Scientist: What stands out at this site is a tyrosine on a helix, a greasy aromatic ring with charged lysine, arginine and glutamate side chains around it. The target is a TIGR01459 family HAD-type hydrolase from Liberibacter, and the binder is a small protein of 87 residues.
Target sequence: MTKEITSLRTILPYYDVILCDVWGVLHNGQKFLPGTIPALKEARENGLKVILFTNSPRPSASVISQIQSLGSSSQFWDDIITSGDLTHHLLVEESHNIFFIGPQRDYALLEKLNIKIVNEQHAETILCTGLYDDEKDKTEDYRMLLERFAHRHIPLICANPDIVANRGNKIIPCAGALALIYQQLNGIVKMIGKPHLPIYEMAFKKISSLCNSFNKKRILAIGDGMDTDIKGALQSGIDALYVSDGIHRHEYLFNDNIDAQMLQNFFTKKNLYPHWWIQQLI
Starting binder: MKRYKGAARLQLVDGDEAYVYRVAAEEDEDAGTVTLRFTRGDDRRVATIPLAVFRANYRPELEGDLDVTAPVNDGELHRLSINLVEA

Predicted starting complex, target first:
């Protein structure tokens, strides 16, 4: 049974390391959520290492710049891992003729990669970080292009497995939505990020370098995504703290309040059982 | 003097392939220009555009995107797809 906690402090003695999601847990894209920075600072003051752990397709430096622009006056993390970092790691080994699908804001990832961007006809691999214009485009607009690639057995590297994300009060499609279409078309997809094992292997290597000893039982993952944060943690053998006031909050509301029984039913429906849950990270 | 940094996709107008460069941009109010300096390893390129063209096309509200066509190294026209943030 998933146990409710009132603050992160109550479980700190069980852990040496926190892997903390960013979007929807720490901030909403415009500002930090109340209490989150103090909670993570307290964890560090108690000797825990805090690693920010995000499915963003952007390199760590880009994500850090965004966090700093939101007004953080002091550092509350020890390290950061992004899906962009893992994508860079996987692609640096081989030169490819890449067909890129993604917005201009993701070019920072491409600048770090020594790759050739080619037209459809010359593509050996698709690299997808998102839609070209995720405000205007529909995922269905990409179906015919993806069909042609699937017929040629061109693999697709998905640098953000999220299906959707919030942008302010709007839901936008992410690279994962295109990857799902490609899988439906029998295309070969390599998903980069949570819940998939490779990003957890990267995290464990960083933990080994940050800590004198490595113990999975003393690692806590924190997130609001059941199919990403929680599933990935459970599959990797680490504990999970579910933040219920996130992307799934509407699944378990009664009279505009989180209903504990409906939340437990939601865990049963997903067949995923976090060790802990909290309404907001405090 | 305003300065910017970011990344840019450079492609010859008639080309089949493109590469992504690190970019630095600098406004020159007196000359009425913006100089774009592109770097990718040892490859260094330059484009200059009118300041009025930069201001008409630079969209900071759209995460700092800039799309222009300009000669590179005083040579062939390139399509420049650029993402810039103020440095």
């Amino acid at each position: 049974m998933t146990k409710e906690i009132t603050s992160l402090r109550t479980i700190l003695p069980y852990y040496d390391v926190i892997l903390c999601d960013v979007w929807g847990v720490l901030h909403n894209g415009q500002k930090f959520l109340p209490g989150t920075i103090p909670a993570l600072k307290e964890a560090r003051e108690n000797g825990l290492k805090v690693i920010l752990f995000t499915n963003s397709p952007r390199p760590s430096a880009s994500v850090i710049s965004q966090i700093q622009s939101l007004g953080s006056s002091s550092q509350f993390w020890d390290d950061i891992i992004t899906s962009g970092d893992l994508t860079h790691h996987l692609l640096v080994e081989e030169s490819h003729n890449i067909f890129f699908i993604g917005p201009q804001r993701d070019y920072a990832l491409l600048e770090k990669l020594n790759i050739k961007i080619v037209n459809e006809q010359h593509a050996e691999t698709i690299l997808c970080t998102g839609l070209y214009d995720d405000e205007k485009d529909k995922t269905e607009d990409y179906r015919m292009l993806l069909e042609r690639f699937a017929h040629r057995h061109i693999p697709l590297i998905c640098a953000n497995p999220d299906i959707v994300a919030n942008r302010g009060n709007k839901i936008i499609p992410c690279a994962g939505a295109l990857a799902l279409i490609y899988q439906q078309l029998n295309g070969i997809v390599k998903m980069i990020g949570k819940p998939h094992l490779p990003i957890y292997e990267m995290a464990f290597k960083k933990i080994s370098s940050l800590c004198n000893s490595f113990n999975k039982k003393r690692i806590l993952a924190i997130g609001d995504g059941m199919d990403t944060d929680i599933k990935g943690a459970l599959q990797s053998g680490i504990d999970a703290l579910y933040v219920s006031d996130g992307i799934h909050r509407h699944e378990y509301l009664f009279n505009d309040n989180i209903d504990a029984q409906m939340l437990q039913n939601f865990f049963t429906k997903k067949n995923l059982y976090p060790h802990w849950w909290i309404q907001q990270l405090i | 003097m305003k300065r910017y940094k970011g990344a840019a996709r450079l492609q010859l107008v008639d080309g089949d392939e493109a590469y992504v460069y690190r970019v630095a941009a600098e406004e020159d109010e007196d000359a009425g220009t913006v100089t774009l300096r592109f770097t990718r390893g040892d490859d260094r390129r330059v484009a200059t555009i009118p300041l009025a063209v930069f201001r008409a096309n630079y969209r900071p509200e759209l995460e700092g995107d800039l799309d222009v066509t300009a000669p590179v190294n005083d040579g062939e026209l390139h399509r420049l797809s650029i993402n810039l943030v103020e440095a």
How does the starting binder sit on that tyrosine?

Colleague: The ring belongs to the target's Tyr107. The binder's Ala7 and Arg9 on strand 1, Val20 on strand 2 and Ser81 on strand 6 all pack against it. Around that center, the binder's Glu17 pairs with the target's Lys116, its Glu63 pairs with Arg105, and the backbone of its Ala18 hydrogen-bonds to the backbone of Ile117. Bear in mind that the structures are computed, and so is every gain, loss or tie we discuss; none of it is measured.

Scientist: Take the first trial, Glu17 to Phe. Glu17 sits in a loop of the binder, packing on the target's Lys116 and forming a salt bridge with it. What happens when that charge becomes a ring?

Colleague: The modelled interaction gets stronger, and the swap is carried forward. Phe17 gives up the salt bridge but packs on both Lys116 and Val118 of the target, while the binder's Tyr19 picks up Ile115. A likely reason is that the larger, nonpolar ring covers more surface, including the greasy part of the lysine chain.

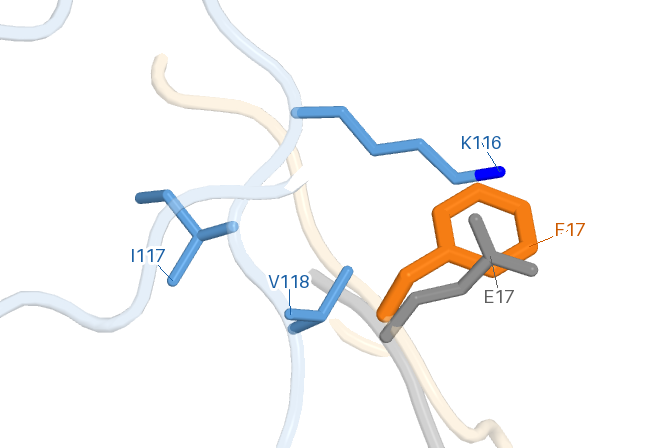
Glu17 to Phe, with the old side chain in gray, the new one in orange and the target's Lys116, Ile117 and Val118 in blue. The close-ups each come from a single predicted structure, whose polar contacts are dashed; a bond that most other predictions lack is treated as absent in the text.

Scientist: With Phe17 in the parent, the next trial makes three swaps: Arg9 to Leu, Tyr19 to Arg and Asn83 to Tyr. Arg9 lies on the target's Tyr107, Tyr19 on Ile115 and Lys116, and Asn83 on Gln104 and Arg105.

Colleague: This one scores far below the parent, which stays as it is. The model no longer places the binder with any confidence, so there are no new contacts to read. One plausible factor is that Arg19 would bring a positive charge close to Lys116, but three swaps came together and none can be blamed alone.

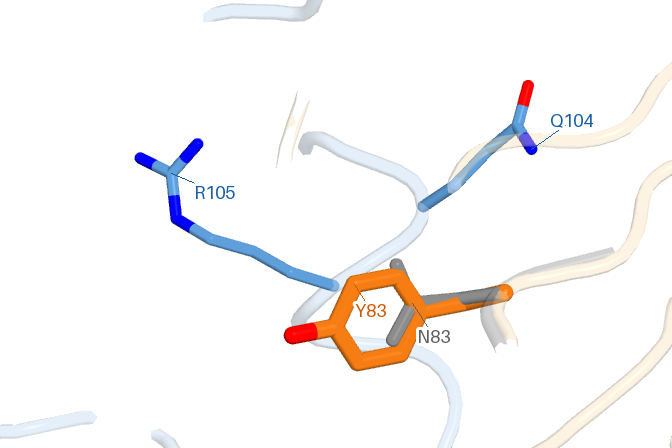
Asn83 to Tyr, with the variant laid onto the parent's pose beside the target's Gln104 and Arg105.

Scientist: What about a single swap in the loop, Asp16 to Pro? In the parent, Asp16 lies only lightly against the target's Ile117, Val118, Asn119 and His122.

Colleague: Despite those light contacts, the modelled interaction gets much weaker, and the predicted placement becomes unreliable. The parent is kept. Proline stiffens the backbone and has no backbone NH to offer, so it probably disturbs the loop that positions Phe17 and Ala18.

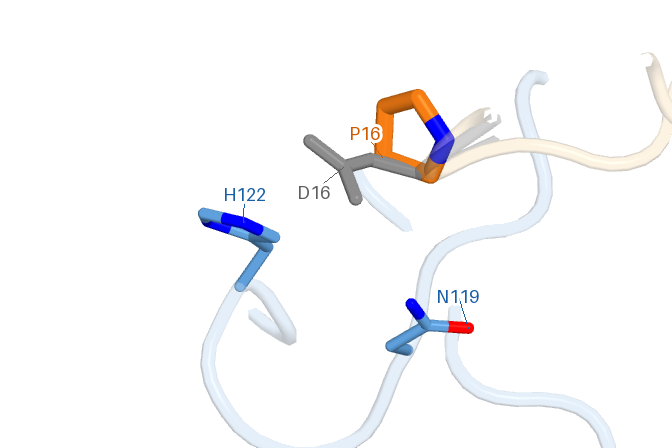
Asp16 to Pro, with the variant laid onto the parent's pose near the target's Asn119 and His122.

Scientist: Now three swaps again: Tyr21 to Asp, Asp67 to Ser and Ser81 to Leu. Tyr21 grazes the target's Glu111, Asp67 grazes Gln104, and Ser81 packs on Tyr107.

Colleague: The trio scores far below the parent and is dropped, with no dependable pose to examine. Asp21 would put a negative charge near Glu111, which is unfavorable and may contribute. The trial can't separate that from the other two swaps.

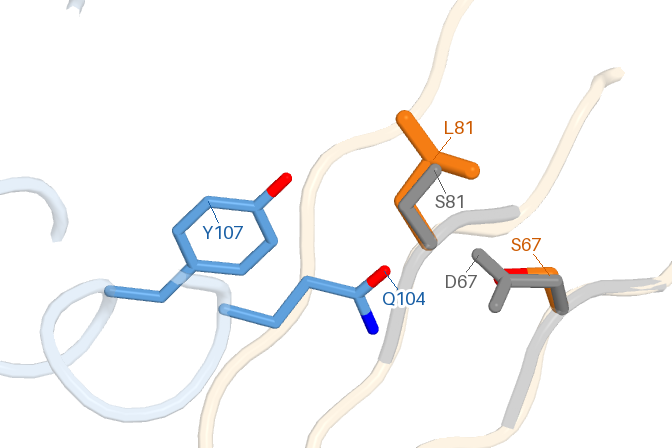
Ser81 to Leu and Asp67 to Ser, with the variant laid onto the parent's pose beside the target's Gln104 and Tyr107.

Scientist: Then a pair: Arg9 to Met on strand 1 and Ile82 to Ala on strand 6. Arg9 packs on the target's Tyr107, while Ile82 hydrogen-bonds to Gln104 through its own backbone.

Colleague: The pair scores above the parent and becomes the new one. Met9 packs on Tyr107 and also reaches Ile117. Ala82 keeps the backbone hydrogen bond, which doesn't depend on its side chain. Nearby, Ser81 gains hydrogen bonds to Gln104 and Tyr107, though Glu63 no longer packs on Arg105. A flexible, uncharged Met probably suits the ring and the isoleucine better than Arg does, but the share due to each swap is unknown.

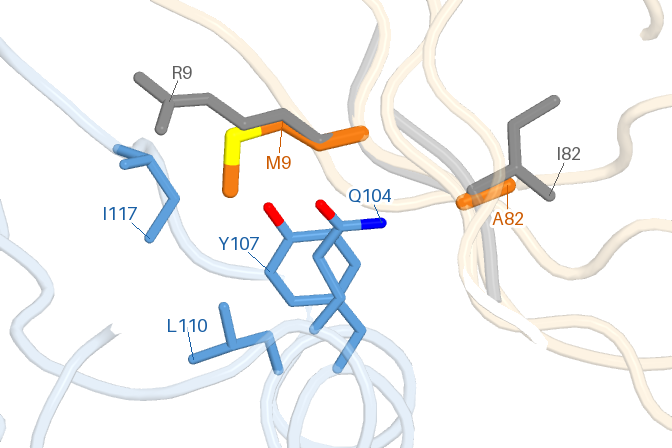
Arg9 to Met and Ile82 to Ala, with the target's Gln104, Tyr107, Leu110 and Ile117.

Scientist: Next to Met9 on the same strand is a much smaller contact. Ala7 touches only the target's Tyr107. Does Ala7 to Leu help?

Colleague: It is a tie, and the parent stays. Leu7 does reach further, packing on Tyr107, Ala108 and Glu111. The binder's Asp16 also regains a backbone pairing with Asn119, and its Arg59 forms a salt bridge with Asp133. Against that, the hydrogen bonds from Ser81 and from the backbone of Ala82 disappear. The gains and losses may simply offset each other.

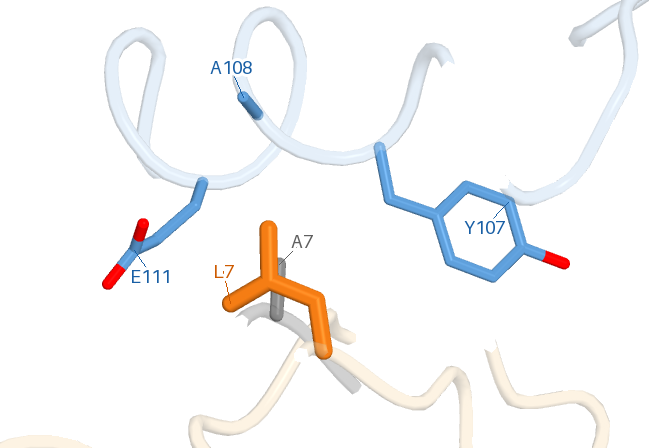
Ala7 to Leu, with the target's Tyr107, Ala108 and Glu111.

Scientist: And Ser81 to Arg, on its own? In this parent, Ser81 packs on the target's Tyr107 and hydrogen-bonds to both Tyr107 and Gln104.

Colleague: Another level result, so Ser81 stays in the parent. Arg81 packs on Gln104 and Tyr107 but loses the serine's hydrogen bonds, while Asp16 again pairs with Asn119 and packs on His122. The longer side chain perhaps gains about as much packing as it costs in hydrogen bonding.

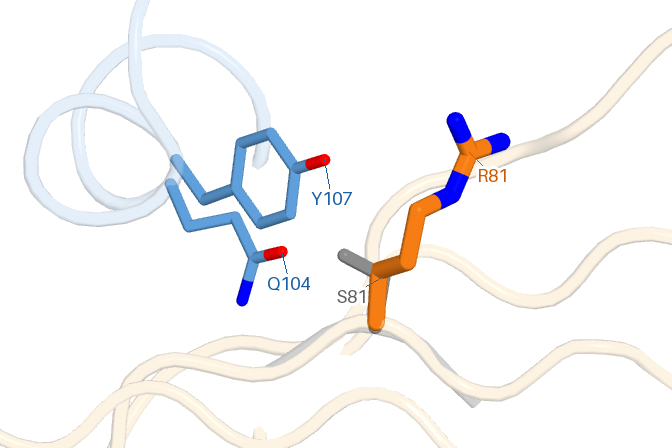
Ser81 to Arg, with the target's Gln104 and Tyr107.

Scientist: Here is a bulkier trial in one stretch: Ala18 to Trp, Tyr19 to Glu and Val20 to Trp. Ala18 pairs with Ile117 through the backbone, Tyr19 packs on Ile115 and Lys116, and Val20 packs on Tyr107, Leu110 and Glu111, all on the target.

Colleague: It scores far below the parent, and the binder is modelled in a different place. Trp18 now lies on Leu197, Pro198 and Glu201 of the target, and Trp20 on Thr125, Pro155 and Ile157, while Glu19 holds nothing steadily. Two large rings probably don't fit where Ala and Val did, though the three swaps can't be told apart. The parent is unchanged.

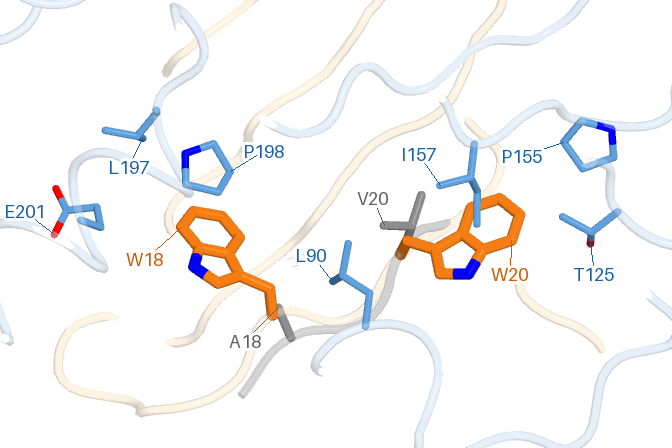
Val20 to Trp and Ala18 to Trp, with the old binder laid onto the new pose and the target's Leu90, Thr125, Pro155, Ile157, Leu197, Pro198 and Glu201 drawn.

Scientist: A gentler trio, then: Ala18 to Ser, Tyr21 to Val and Leu66 to Thr. Ala18 has its backbone pairing with Ile117, Tyr21 brushes Glu111, and Leu66 brushes Gln104.

Colleague: The modelled interaction gets far weaker here too, and the binder again shifts to another place. Ser18 only skims the target's Leu90, Glu93 and Glu94, and the other two make no lasting contact. The lost contacts were mostly slight, so they don't explain so large a drop. The parent stands.

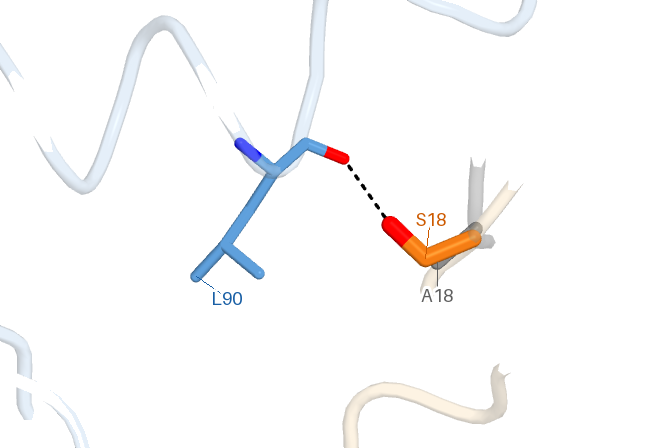
Ala18 to Ser, with the old binder laid onto the new pose and the target's Leu90 drawn.

Scientist: Suppose only the edge is touched: Arg40 to Glu. Arg40, on strand 3, packs on the target's Asn114 and hydrogen-bonds to it.

Colleague: That single swap scores far below the parent, with no trustworthy placement, and is not kept. It replaces a long positive side chain with a shorter negative one, which may matter. Still, Glu can also hydrogen-bond to Asn, so the contact with Asn114 alone doesn't account for the size of the loss.

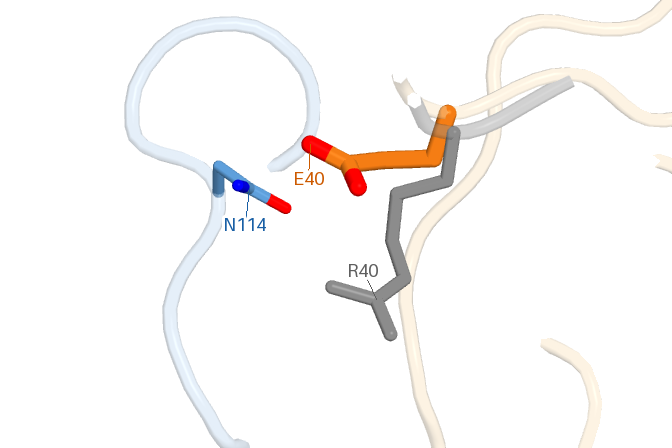
Arg40 to Glu, with the variant laid onto the parent's pose beside the target's Asn114.

Scientist: The next trial combines Met9 to Asn, Glu63 to Arg and Leu66 to Asn. Met9 packs on Tyr107 and Ile117, Glu63 forms a salt bridge with Arg105, and Leu66 lies lightly against Gln104.

Colleague: The score falls far below the parent's, and no reliable pose remains. Arg63 would face the target's Arg105, turning an attraction into a repulsion, which is a likely contributor. The trial doesn't isolate it from the two Asn swaps, and the parent is retained.

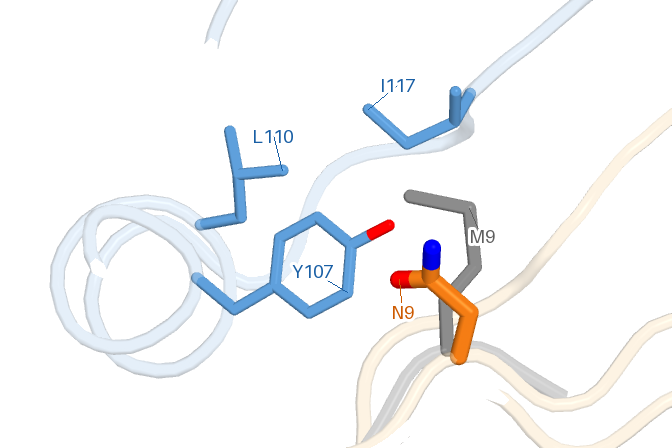
Met9 to Asn, with the variant laid onto the parent's pose near the target's Tyr107, Leu110 and Ile117.

Scientist: What if Met9 becomes Glu while Arg40 becomes Ile? The contacts at stake are Met9 with Tyr107 and Ile117, and Arg40 with Asn114.

Colleague: The modelled interaction is much weaker, the pose is lost, and the parent carries on. A charged Glu9 is probably a poor match for the nonpolar surface that Met9 covers. Ile40 also can't make Arg40's side-chain hydrogen bond, so the blame may be shared.

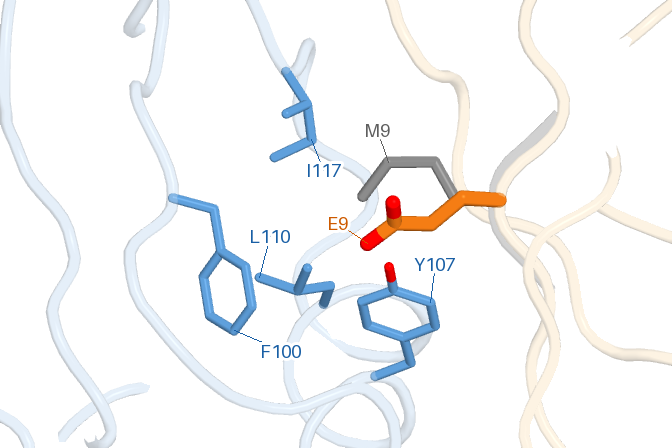
Met9 to Glu, with the variant laid onto the parent's pose near the target's Phe100, Tyr107, Leu110 and Ile117.

Scientist: Now Tyr19 to Leu together with Leu66 to Arg. Tyr19 packs on Ile115 and Lys116, and Leu66 just reaches Gln104.

Colleague: This pair scores far below the parent and is set aside, with no confident placement. Leu19 is smaller than Tyr and has no aromatic ring to lay on Lys116, but that seems a modest change for so large a drop. The contacts leave the cause open.

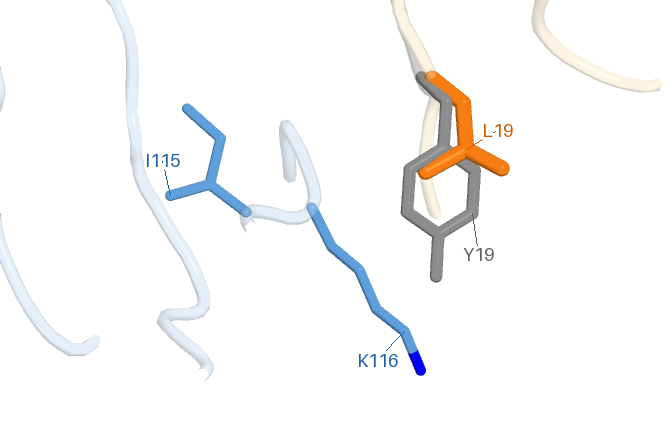
Tyr19 to Leu, with the target's Ile115 and Lys116.

Scientist: Consider Val20 to Glu alone. Val20 is in the middle of the site, packed on Tyr107, Leu110 and Glu111.

Colleague: A large loss: it scores far below the parent, and the predicted pose falls apart. Since this is the only swap, the loss belongs to it. Glu20 would bring a negative charge to a greasy patch right beside the target's Glu111, a likely reason for the drop. Val20 stays.

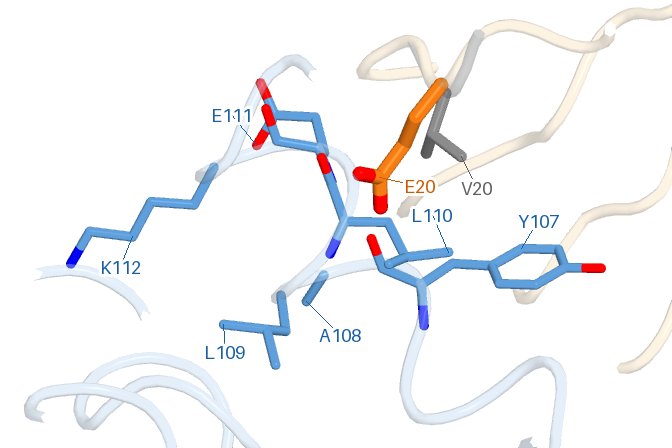
Val20 to Glu, with the variant laid onto the parent's pose and the target's Tyr107, Ala108, Leu109, Leu110, Glu111 and Lys112 drawn.

Scientist: Tyr21 to Asp comes up again, this time with Ser81 to Val. Tyr21 grazes Glu111, and Ser81 packs on Tyr107 and hydrogen-bonds to it and to Gln104.

Colleague: The result is far below the parent, again without a usable pose, so nothing is carried forward. Val81 can't make the serine's side-chain hydrogen bonds, and Asp21 would again sit near Glu111. Either could contribute; the trial doesn't say which.

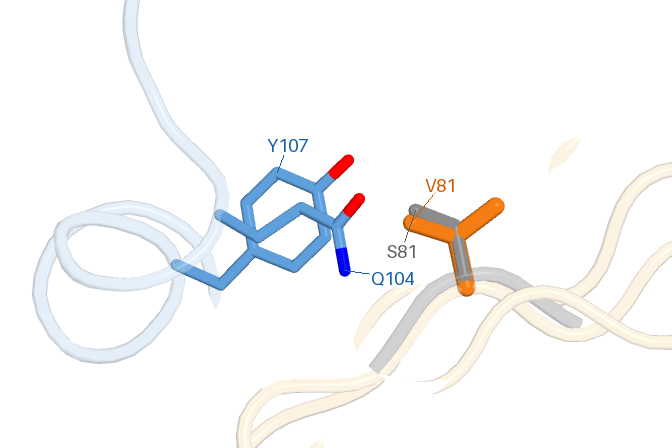
Ser81 to Val, with the variant laid onto the parent's pose beside the target's Gln104 and Tyr107.

Scientist: Then three swaps at once: Ala7 to Leu, Ser81 to Arg, and Phe17 back to Glu. Ala7 packs on Tyr107, Ser81 packs and hydrogen-bonds there and at Gln104, and Phe17 packs on Lys116.

Colleague: Together they score above the parent and replace it. Leu7 packs on Tyr107, Ala108 and Glu111, Arg81 packs on Gln104 and Tyr107, and Glu17 restores the salt bridge with Lys116. The binder's Gln11, Gly15 and Asp16 all hydrogen-bond to Asn119, while Tyr19 lets go of Ile115 and Lys116, and Val20 of Tyr107. Leu7 and Arg81 each tied alone, so the gain may come from the combination or from Glu17, which wasn't tried alone in this parent.

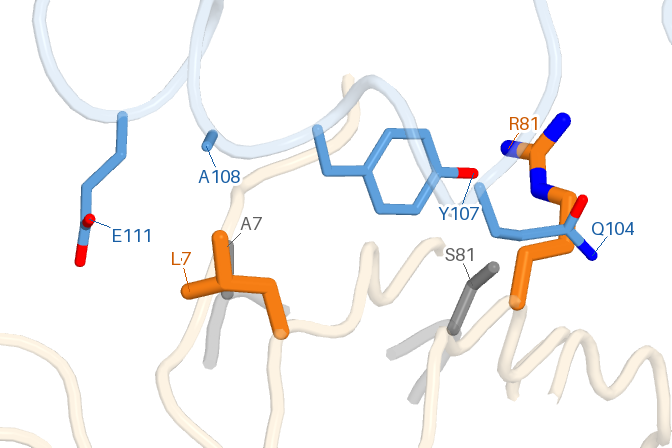
Ala7 to Leu and Ser81 to Arg, with the target's Gln104, Tyr107, Ala108 and Glu111.

Scientist: Which design is best overall, and how does it compare with the start?

Colleague: This last one. It scores far above the start, with a confidently predicted interface, and differs from it by Leu7, Met9, Arg81 and Ala82.
Best design: MKRYKGLAMLQLVDGDEAYVYRVAAEEDEDAGTVTLRFTRGDDRRVATIPLAVFRANYRPELEGDLDVTAPVNDGELHRLRANLVEA

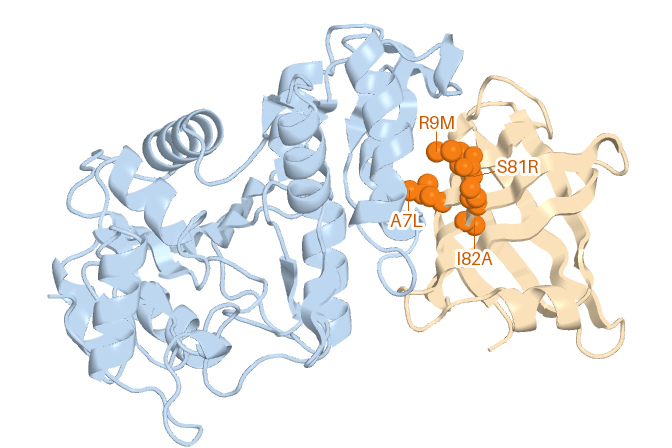
The whole final complex, with the target in pale blue, the binder in pale orange and the side chains that differ from the start as orange spheres.

Scientist: So what does this target want from a binder?

Colleague: The predictions favor nonpolar side chains around Tyr107. Val20 is the clearest case, because Glu there fails alone. Leu7 and Met9 extend the greasy contact to Ala108 and Ile117, though their gains came in combinations. At position 81, Ser and Arg tie, while Leu and Val appear only in failed groups, so a polar or charged residue looks safer.

Around that core, charges should be matched. Acids at 63 and 65 suit the target's Arg105, and Arg22 suits Glu111. Position 17 takes either Glu, for Lys116, or Phe, for packing.

The loop needs its backbone free to pair with Ile117 and Asn119, so avoid Pro at 16 and be wary of changing Ala18. Keep Arg40 too, since Glu there fails alone, even though its contact with Asn114 isn't part of the final interface. Positions 19, 21 and 66 changed only in groups that failed, so caution is sensible there, but no firm rule follows.